Student: The target is the serine/threonine-protein kinase RsbW from Primorskyibacter: MMPLPNVATERHRSFNALEAATKMCDSIPRSLLSLSFQSTSDAVRKTLGCIAQAVADAGQNPTATNNIELAMAEALNNVVEHSFRDRENGQILLSIMLLEDSFRISIRHDGTPMPGLRLPAGKPATIGNEIANLPEGGFGWFLIRSLIIDATYSHRENWNELVLRFSRHPAN

The starting design is an 81-residue minibinder: MKARITVKVGIKNGKKIKREVYPLKDIVREHRAEGYSEEDLELLLRRLARNMILINGPDIGVEVEVDEDDNVIFSFYEEEE

In silico complex, binder last:
């Protein structure tokens, strides 16, 4: 006697095997995006579209995707306006890693480092009482801080790296 | 009741094509709690509007409004033919 349709019993276990393989990809740092672009408005806009698509494809809900795009627009605009003010074709490297509970977005560039080689106000999770001393008069970092888990900045061998972490908010 | 603040950036003559409330009320309230002036808040709104043009492309107008309840409202305008 042939078994009932293959969907009911052994396919349930097969579904678990497929989910486990997908879960291992998602649970281990998984690259969602890695690209290089020039410090121009058109390249930034295209990159912002790629960022939004990558996190949405990884399950971020629409509102949370919009917030990531808004924070990244501000972060990349800071890089263009501050670090590449005197250069039209600075190179920017962007990557997105999927982690268990967050998206880790890295911005690397060879432009002018941040003053003091650190983030304004010291900690990304809090804005100090020196808001007037933040780059851009405090608005840009204020906005980014409100939309992220945390941020880190480092400068090594003429390269800057700004890392922003965003909470995962699934569509369902 | 606080006065509304409105900033418009980009094209000046256009038809409104979209209006959205963004969940940025807490940013406005924190900005005011830090003691920034109404002029500083206007600058913040102008940066938000420029970022929306960066996101959506250069051929639109963006209006950002903070209403009496500190809601941040974006309106988008498309160039007339």
């Amino acid at each position: 006697m042939m078994p009932l349709p293959n969907v009911a019993t052994e396919r349930h276990r097969s579904f678990n095997a497929l989910e486990a393989a997908t879960k291992m990809c998602d649970s281990i740092p998984r690259s969602l995006l890695s690209l290089s672009f020039q410090s121009t408005s058109d390249a930034v806009r295209k990159t912002l579209g790629c960022i939004a698509q990558a996190v949405a494809d990884a399950g971020q809900n629409p509102t949370a995707t919009n917030n990531i795009e808004l924070a990244m627009a501000e972060a990349l605009n800071n890089v263009v306006e501050h670090s590449f003010r005197d250069r039209e074709n600075g190179q920017i490297l962007l990557s997105i890693m999927l982690l268990e509970d967050s998206f880790r977005i890295s911005i690397r560039h060879d432009g002018t480092p941040m003053p003091g080689l650190r983030l304004p106000a010291g900690k990304p999770a809090t804005i100090g009482n020196e808001i007037a001393n933040l780059p851009e008069g405090g608005f840009g970092w204020f906005l980014i801080r409100s939309l992220i888990i945390d941020a880190t900045y480092s400068h090594r061998e003429n390269w800057n790296e700004l890392v922003l972490r965003f909470s995962r908010h699934p569509a369902n | 009741m606080k006065a509304r603040i409105t900033v418009k950036v980009g094209i000046k003559n256009g038809k409104k094509i979209k209006r959205e409330v963004y969940p940025l009320k807490d940013i406005v309230r924190e900005h005011r709690a830090e003691g920034y002036s109404e002029e500083d808040l206007e600058l913040l709104l102008r940066r938000l509007a420029r970022n929306m043009i960066l996101i959506n492309g250069p051929d639109i107008g963006v209006e950002v409004e903070v209403d009496e309840d500190d809601n941040v409202i974006f309106s988008f305008y498309e160039e007339e033919e």

Where do they meet?

Tutor: Every structure and binding effect here, however believable, is computed rather than measured. The binder mainly uses two helices. In helix 1, I27, E30 and H31 gather around target F142, with I27 also reaching target S146 and E30 forming a salt bridge with target R145. In the preceding loop, P23 rests against target T63.

In helix 2, L44 meets target F139 and L48 meets target L143. Binder R47 forms salt bridges with target E74 and E136, and binder N51 hydrogen-bonds to that same E74. Farther along, binder L54 and I55 cover a patch around target A73.

Student: What does L48M do in binder helix 2?

Tutor: The modelled interaction stays about the same. Both leucine and methionine contact target L143, so a flexible hydrophobic side chain of similar size seems an adequate substitute. The starting design remains the parent, meaning the best design so far, from which each mutant is made.

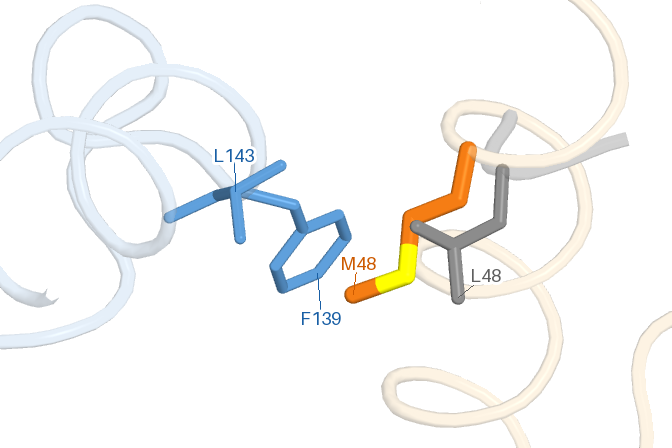
Binder L48M beside target F139 and L143, with the old side chain gray, the new one orange and target residues blue. These views use one predicted model apiece and draw its polar contacts as dashes; the text counts only contacts that most of the models share.

Student: And H31F, in helix 1?

Tutor: The modelled interaction gets much stronger. Histidine touches only target F142, whereas phenylalanine lies against both F142 and F139. Binder Y36 also gains contact with target F139. A larger, nonpolar ring probably suits this aromatic patch better than the polar histidine does. This mutant becomes the parent.

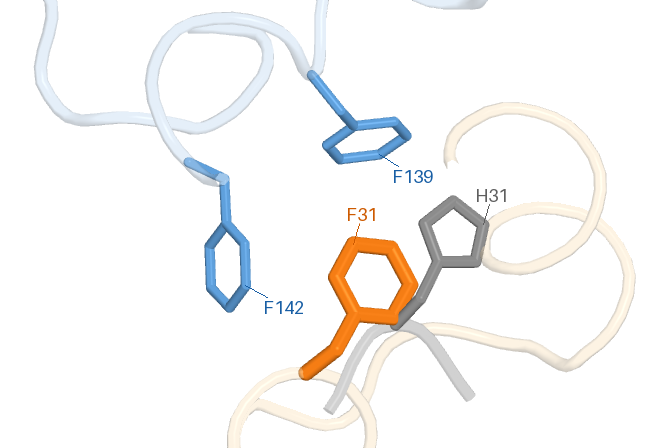
Binder H31F with target F139 and F142.

Student: What about R47K in helix 2?

Tutor: It strengthens the modelled interaction and is carried forward. In the parent, arginine forms salt bridges with target E74 and E136, hydrogen-bonds to target N78 and touches target G140. Lysine retains only the E74 bridge and the G140 contact. Since it does better with fewer partners, the contacts do not explain the gain.

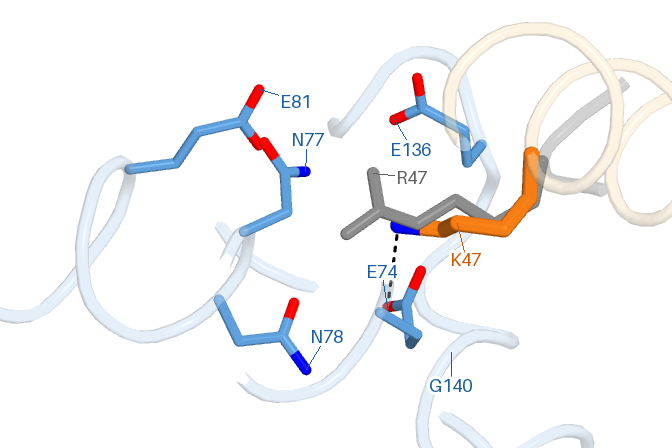
Binder R47K among target E74, N77, N78, E81, E136 and G140.

Student: How does L43K, in the same helix, fare?

Tutor: There is no real change in the modelled interaction, so the parent stays. Lysine contacts target F139 as leucine does, perhaps through the hydrocarbon part of its side chain. Elsewhere, binder L44 picks up target F139, while binder Y36 loses target K123.

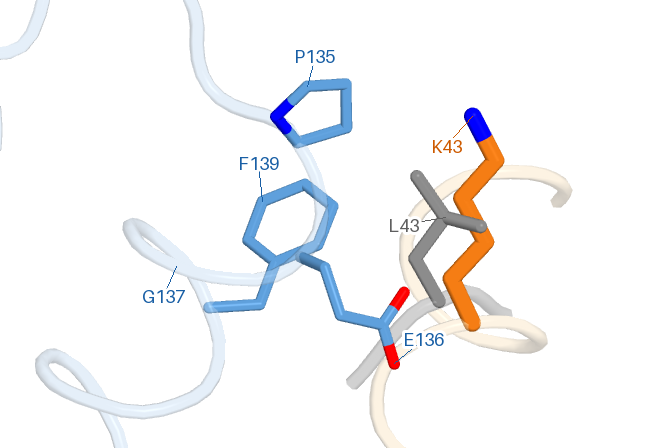
Binder L43K near target P135, E136, G137 and F139.

Student: What happens with S75T, in strand 4?

Tutor: The modelled interaction holds level, and the replacement is not kept. Neither side chain has a lasting contact with the target. Binder E34 gains a salt bridge with target K123, and binder Y36 shifts from target K123 to P124, with no evident net benefit.

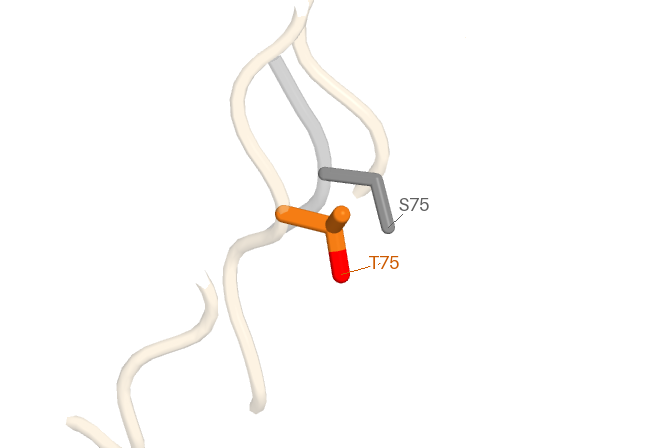
Binder S75T, with no target residue near enough to draw.

Student: Back in helix 1, what does I27V do?

Tutor: It makes the modelled interaction much weaker, so isoleucine stays. Binder I27 lies against target S146 and L147, but the valine mutant cannot be placed reliably on the target. Trimming a carbon may cost useful packing while offering nothing in return, though there are no dependable new contacts to check that against.

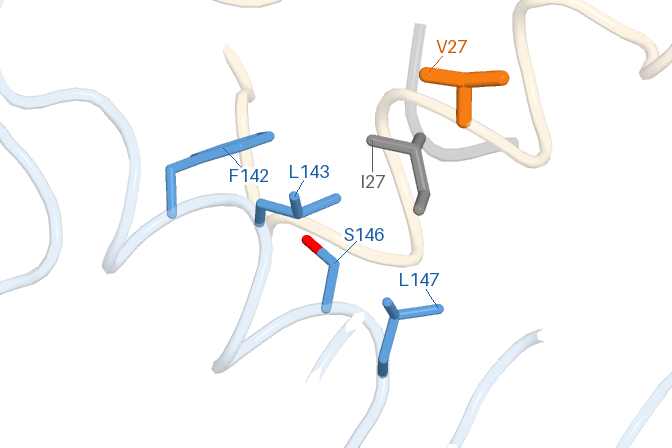
Binder I27V laid onto the parent's pose, with target F142, L143, S146 and L147.

Student: And N51D, in helix 2?

Tutor: The modelled interaction weakens sharply, and the mutant is dropped. Binder N51 touches target A73 and hydrogen-bonds to target E74; with aspartate, no trustworthy complex emerges. Asparagine's amide can donate a hydrogen bond to glutamate. Charged aspartate cannot, and probably repels it as well.

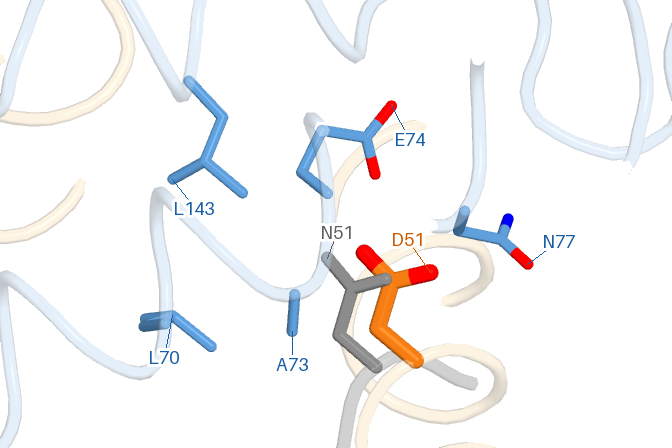
Binder N51D overlaid on the parent's pose, near target L70, A73, E74, N77 and L143.

Student: What about N51Y at that position?

Tutor: This also gives a far weaker modelled interaction, with no reliable binding arrangement. Tyrosine can donate a hydrogen bond, but its ring is probably too bulky for the space beside target A73 and E74. Together, these mutants suggest a need for a compact donor, and the parent keeps N51.

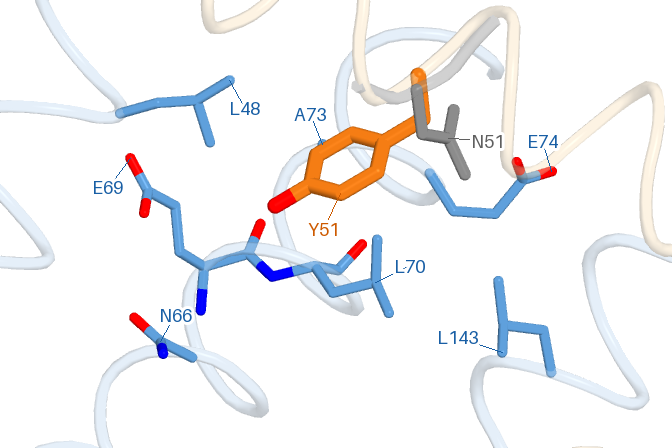
Binder N51Y laid onto the parent's pose, with target residues including L70, A73 and E74.

Student: What does the neighbouring R50K do?

Tutor: It leaves the modelled interaction essentially unchanged and is not adopted. Neither arginine nor lysine steadily engages the target here, and the positive charge is preserved. Binder Y36 loses its contact with target K123 at no apparent cost.

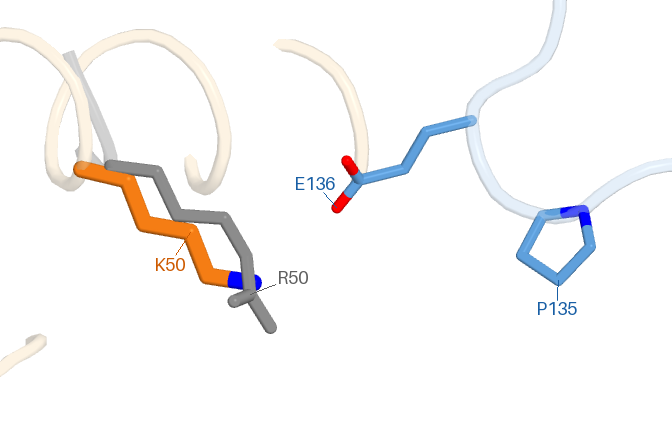
Binder R50K with target P135 and E136.

Student: How does I27Y turn out in helix 1?

Tutor: The modelled interaction is much weaker, so the parent stands. Tyrosine still touches target S146 and hydrogen-bonds to its backbone, but lacks isoleucine's contact with target L147. Binder I55 also loses target L70, although binder E20 gains a hydrogen bond to target N66 and binder L44 reaches target F139. These scattered changes suggest that the large ring shifts how the binder sits.

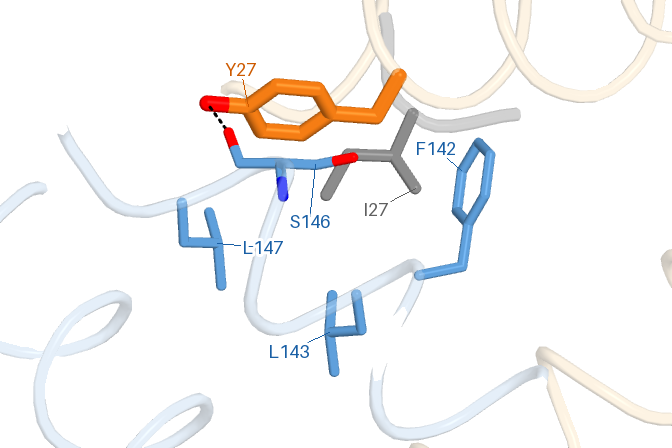
Binder I27Y beside target F142, L143, S146 and L147.

Student: And L48S, in helix 2?

Tutor: A large weakening of the modelled interaction follows, and leucine is retained. In the parent, binder L48 nestles against target L70 and L143, while the serine mutant's placement is uncertain. Since methionine is tolerated, this position seems to need hydrophobic bulk, which small, polar serine lacks.

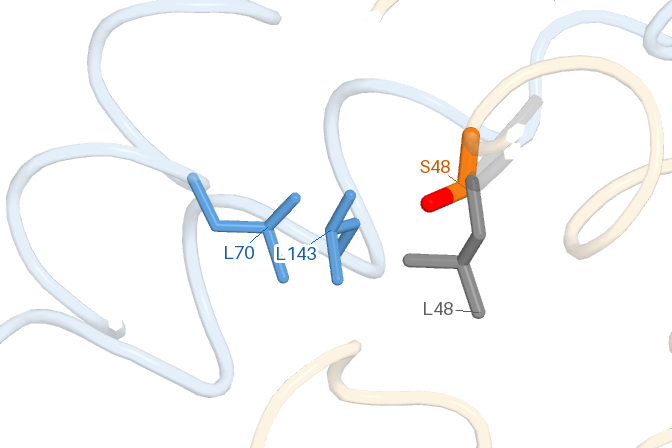
Binder L48S superimposed on the parent's pose, with target L70 and L143.

Student: What about N56E, farther along that helix?

Tutor: The modelled interaction gets far weaker, and the replacement is discarded. Binder N56 only grazes target R45, yet glutamate leaves the binder without a dependable pose. The contacts do not account for this, as a negative charge near arginine would ordinarily look favorable.

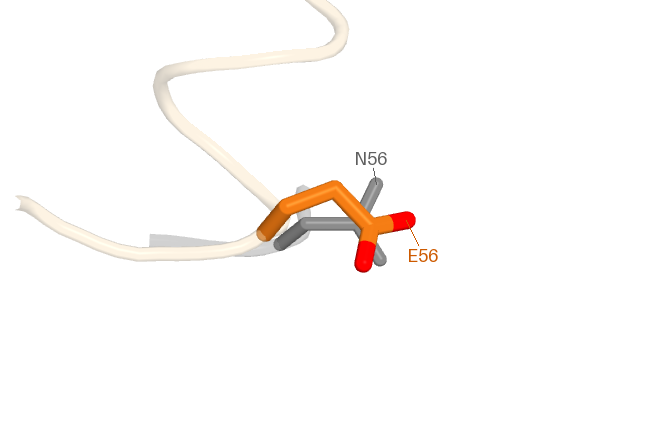
Binder N56E laid onto the parent's pose, with no target residue near enough to draw.

Student: What comes of E30G in helix 1?

Tutor: The modelled interaction is about as strong as before, so E30 stays. Glutamate rests against target F142, which glycine only brushes, and binder E34 gains a salt bridge with target K123. Either the lost packing matters little or the new bridge offsets it.

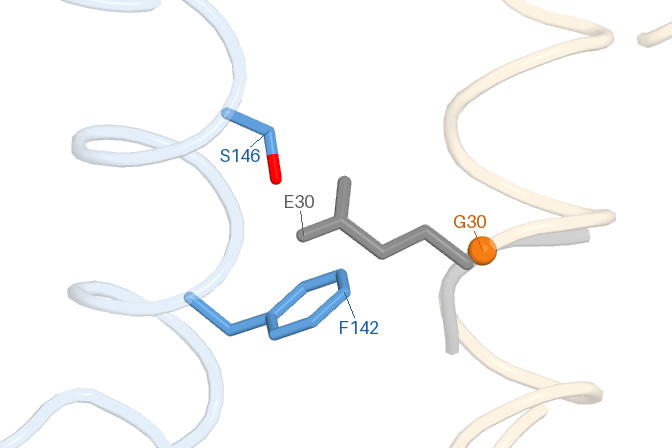
Binder E30G with target F142 and S146.

Student: And I27R, in the same helix?

Tutor: It greatly weakens the modelled interaction and is not kept. Arginine contacts target F142, L143 and S146, but loses L147 and brings its positive charge close to target R145. Elsewhere, binder E20, P23 and L24 gain target N66, N67 and L147 respectively, while binder P23, Y36 and D40 lose target T63, K123 and F139. Repulsion and excess bulk are plausible causes.

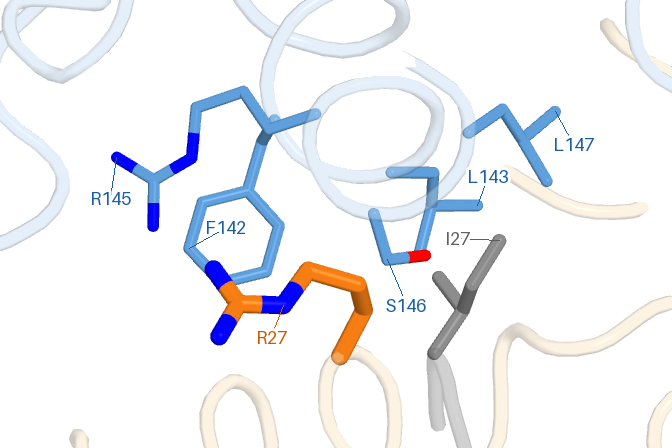
Binder I27R among target F142, L143, R145, S146 and L147.

Student: What does P23D do in the loop before helix 1?

Tutor: The modelled interaction gets stronger, making this the new parent. Aspartate touches target T63 just as proline does. Binder Y36 moves from target K123 to P124, and binder I55 loses target L70. Removing proline's backbone constraint might let the loop settle better, but the contacts offer no clear explanation.

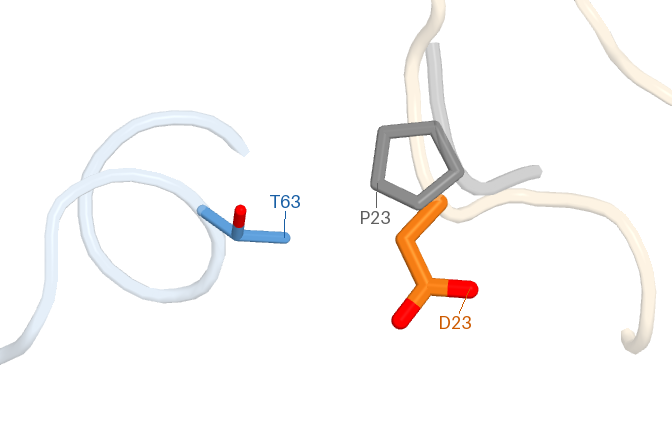
Binder P23D beside target T63.

Student: How about L43I in helix 2?

Tutor: No appreciable difference appears in the modelled interaction, and leucine stays. Isoleucine maintains the contact with target F139. With lysine also tolerated, this position appears fairly permissive about shape and charge.

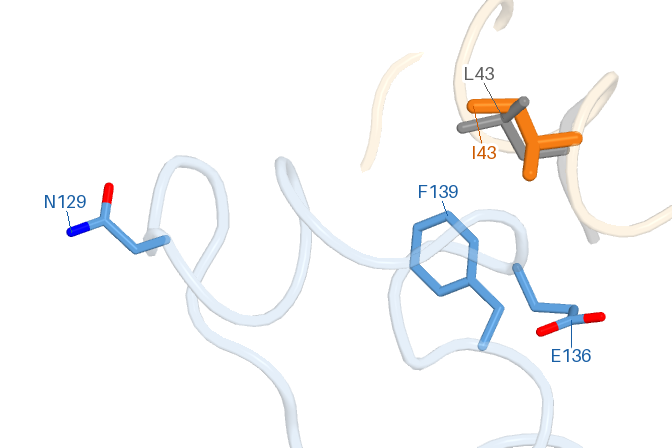
Binder L43I near target N129, E136 and F139.

Student: And I27T, in helix 1?

Tutor: This replacement makes the modelled interaction stronger and is carried forward. In this parent, isoleucine touches target F142, S146 and L147. Threonine keeps only S146, but hydrogen-bonds to it, while binder E30 loses its own hydrogen bond to that serine. Binder L24 now contacts target L147, and binder D23 gains a backbone hydrogen bond with target N67.

Threonine is about the size of valine, so its hydroxyl probably makes up for the packing that a smaller residue gives away. That comparison is imperfect, because the valine mutant lacks P23D.

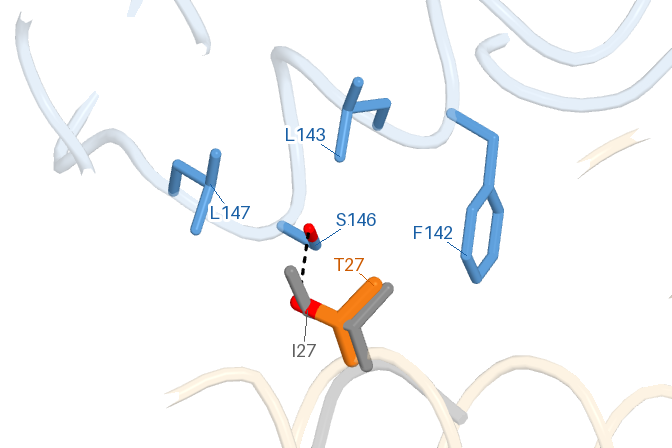
Binder I27T with target F142, L143, S146 and L147.

Student: Which design is best overall?

Tutor: It is H31F+R47K+P23D+I27T, with this sequence: MKARITVKVGIKNGKKIKREVYDLKDTVREFRAEGYSEEDLELLLRKLARNMILINGPDIGVEVEVDEDDNVIFSFYEEEE

Its modelled interaction is much stronger than the starting design's, and its interface is predicted with confidence.

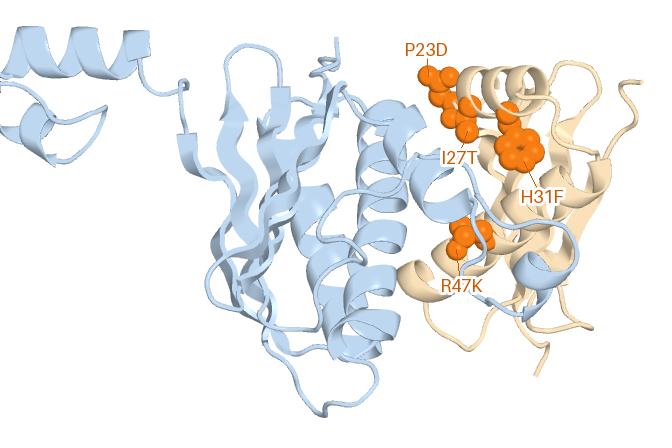
The whole final complex, with the target pale blue, the binder pale orange and side chains that differ from the start as orange spheres.

Student: So what does this target want from a binder?

Tutor: The predictions favor hydrophobic packing combined with closely fitted polar contacts. For packing, that means a nonpolar aromatic ring at binder position 31 against target F139 and F142, and leucine or methionine at binder position 48 against target L143. Binder L54 and I55 cover the patch around target A73, though no replacement tests them.

For polar contacts, they favor lysine at binder position 47 and asparagine at 51, both engaging target E74, and threonine at binder position 27, hydrogen-bonded to target S146. Aspartate is preferred to proline at binder position 23, for unclear reasons. Binder positions 30, 43, 50 and 75 tolerate the replacements tried.

The predictions argue against valine, tyrosine or arginine at binder position 27, serine at 48, an acidic or bulky side chain at 51, and glutamate at 56.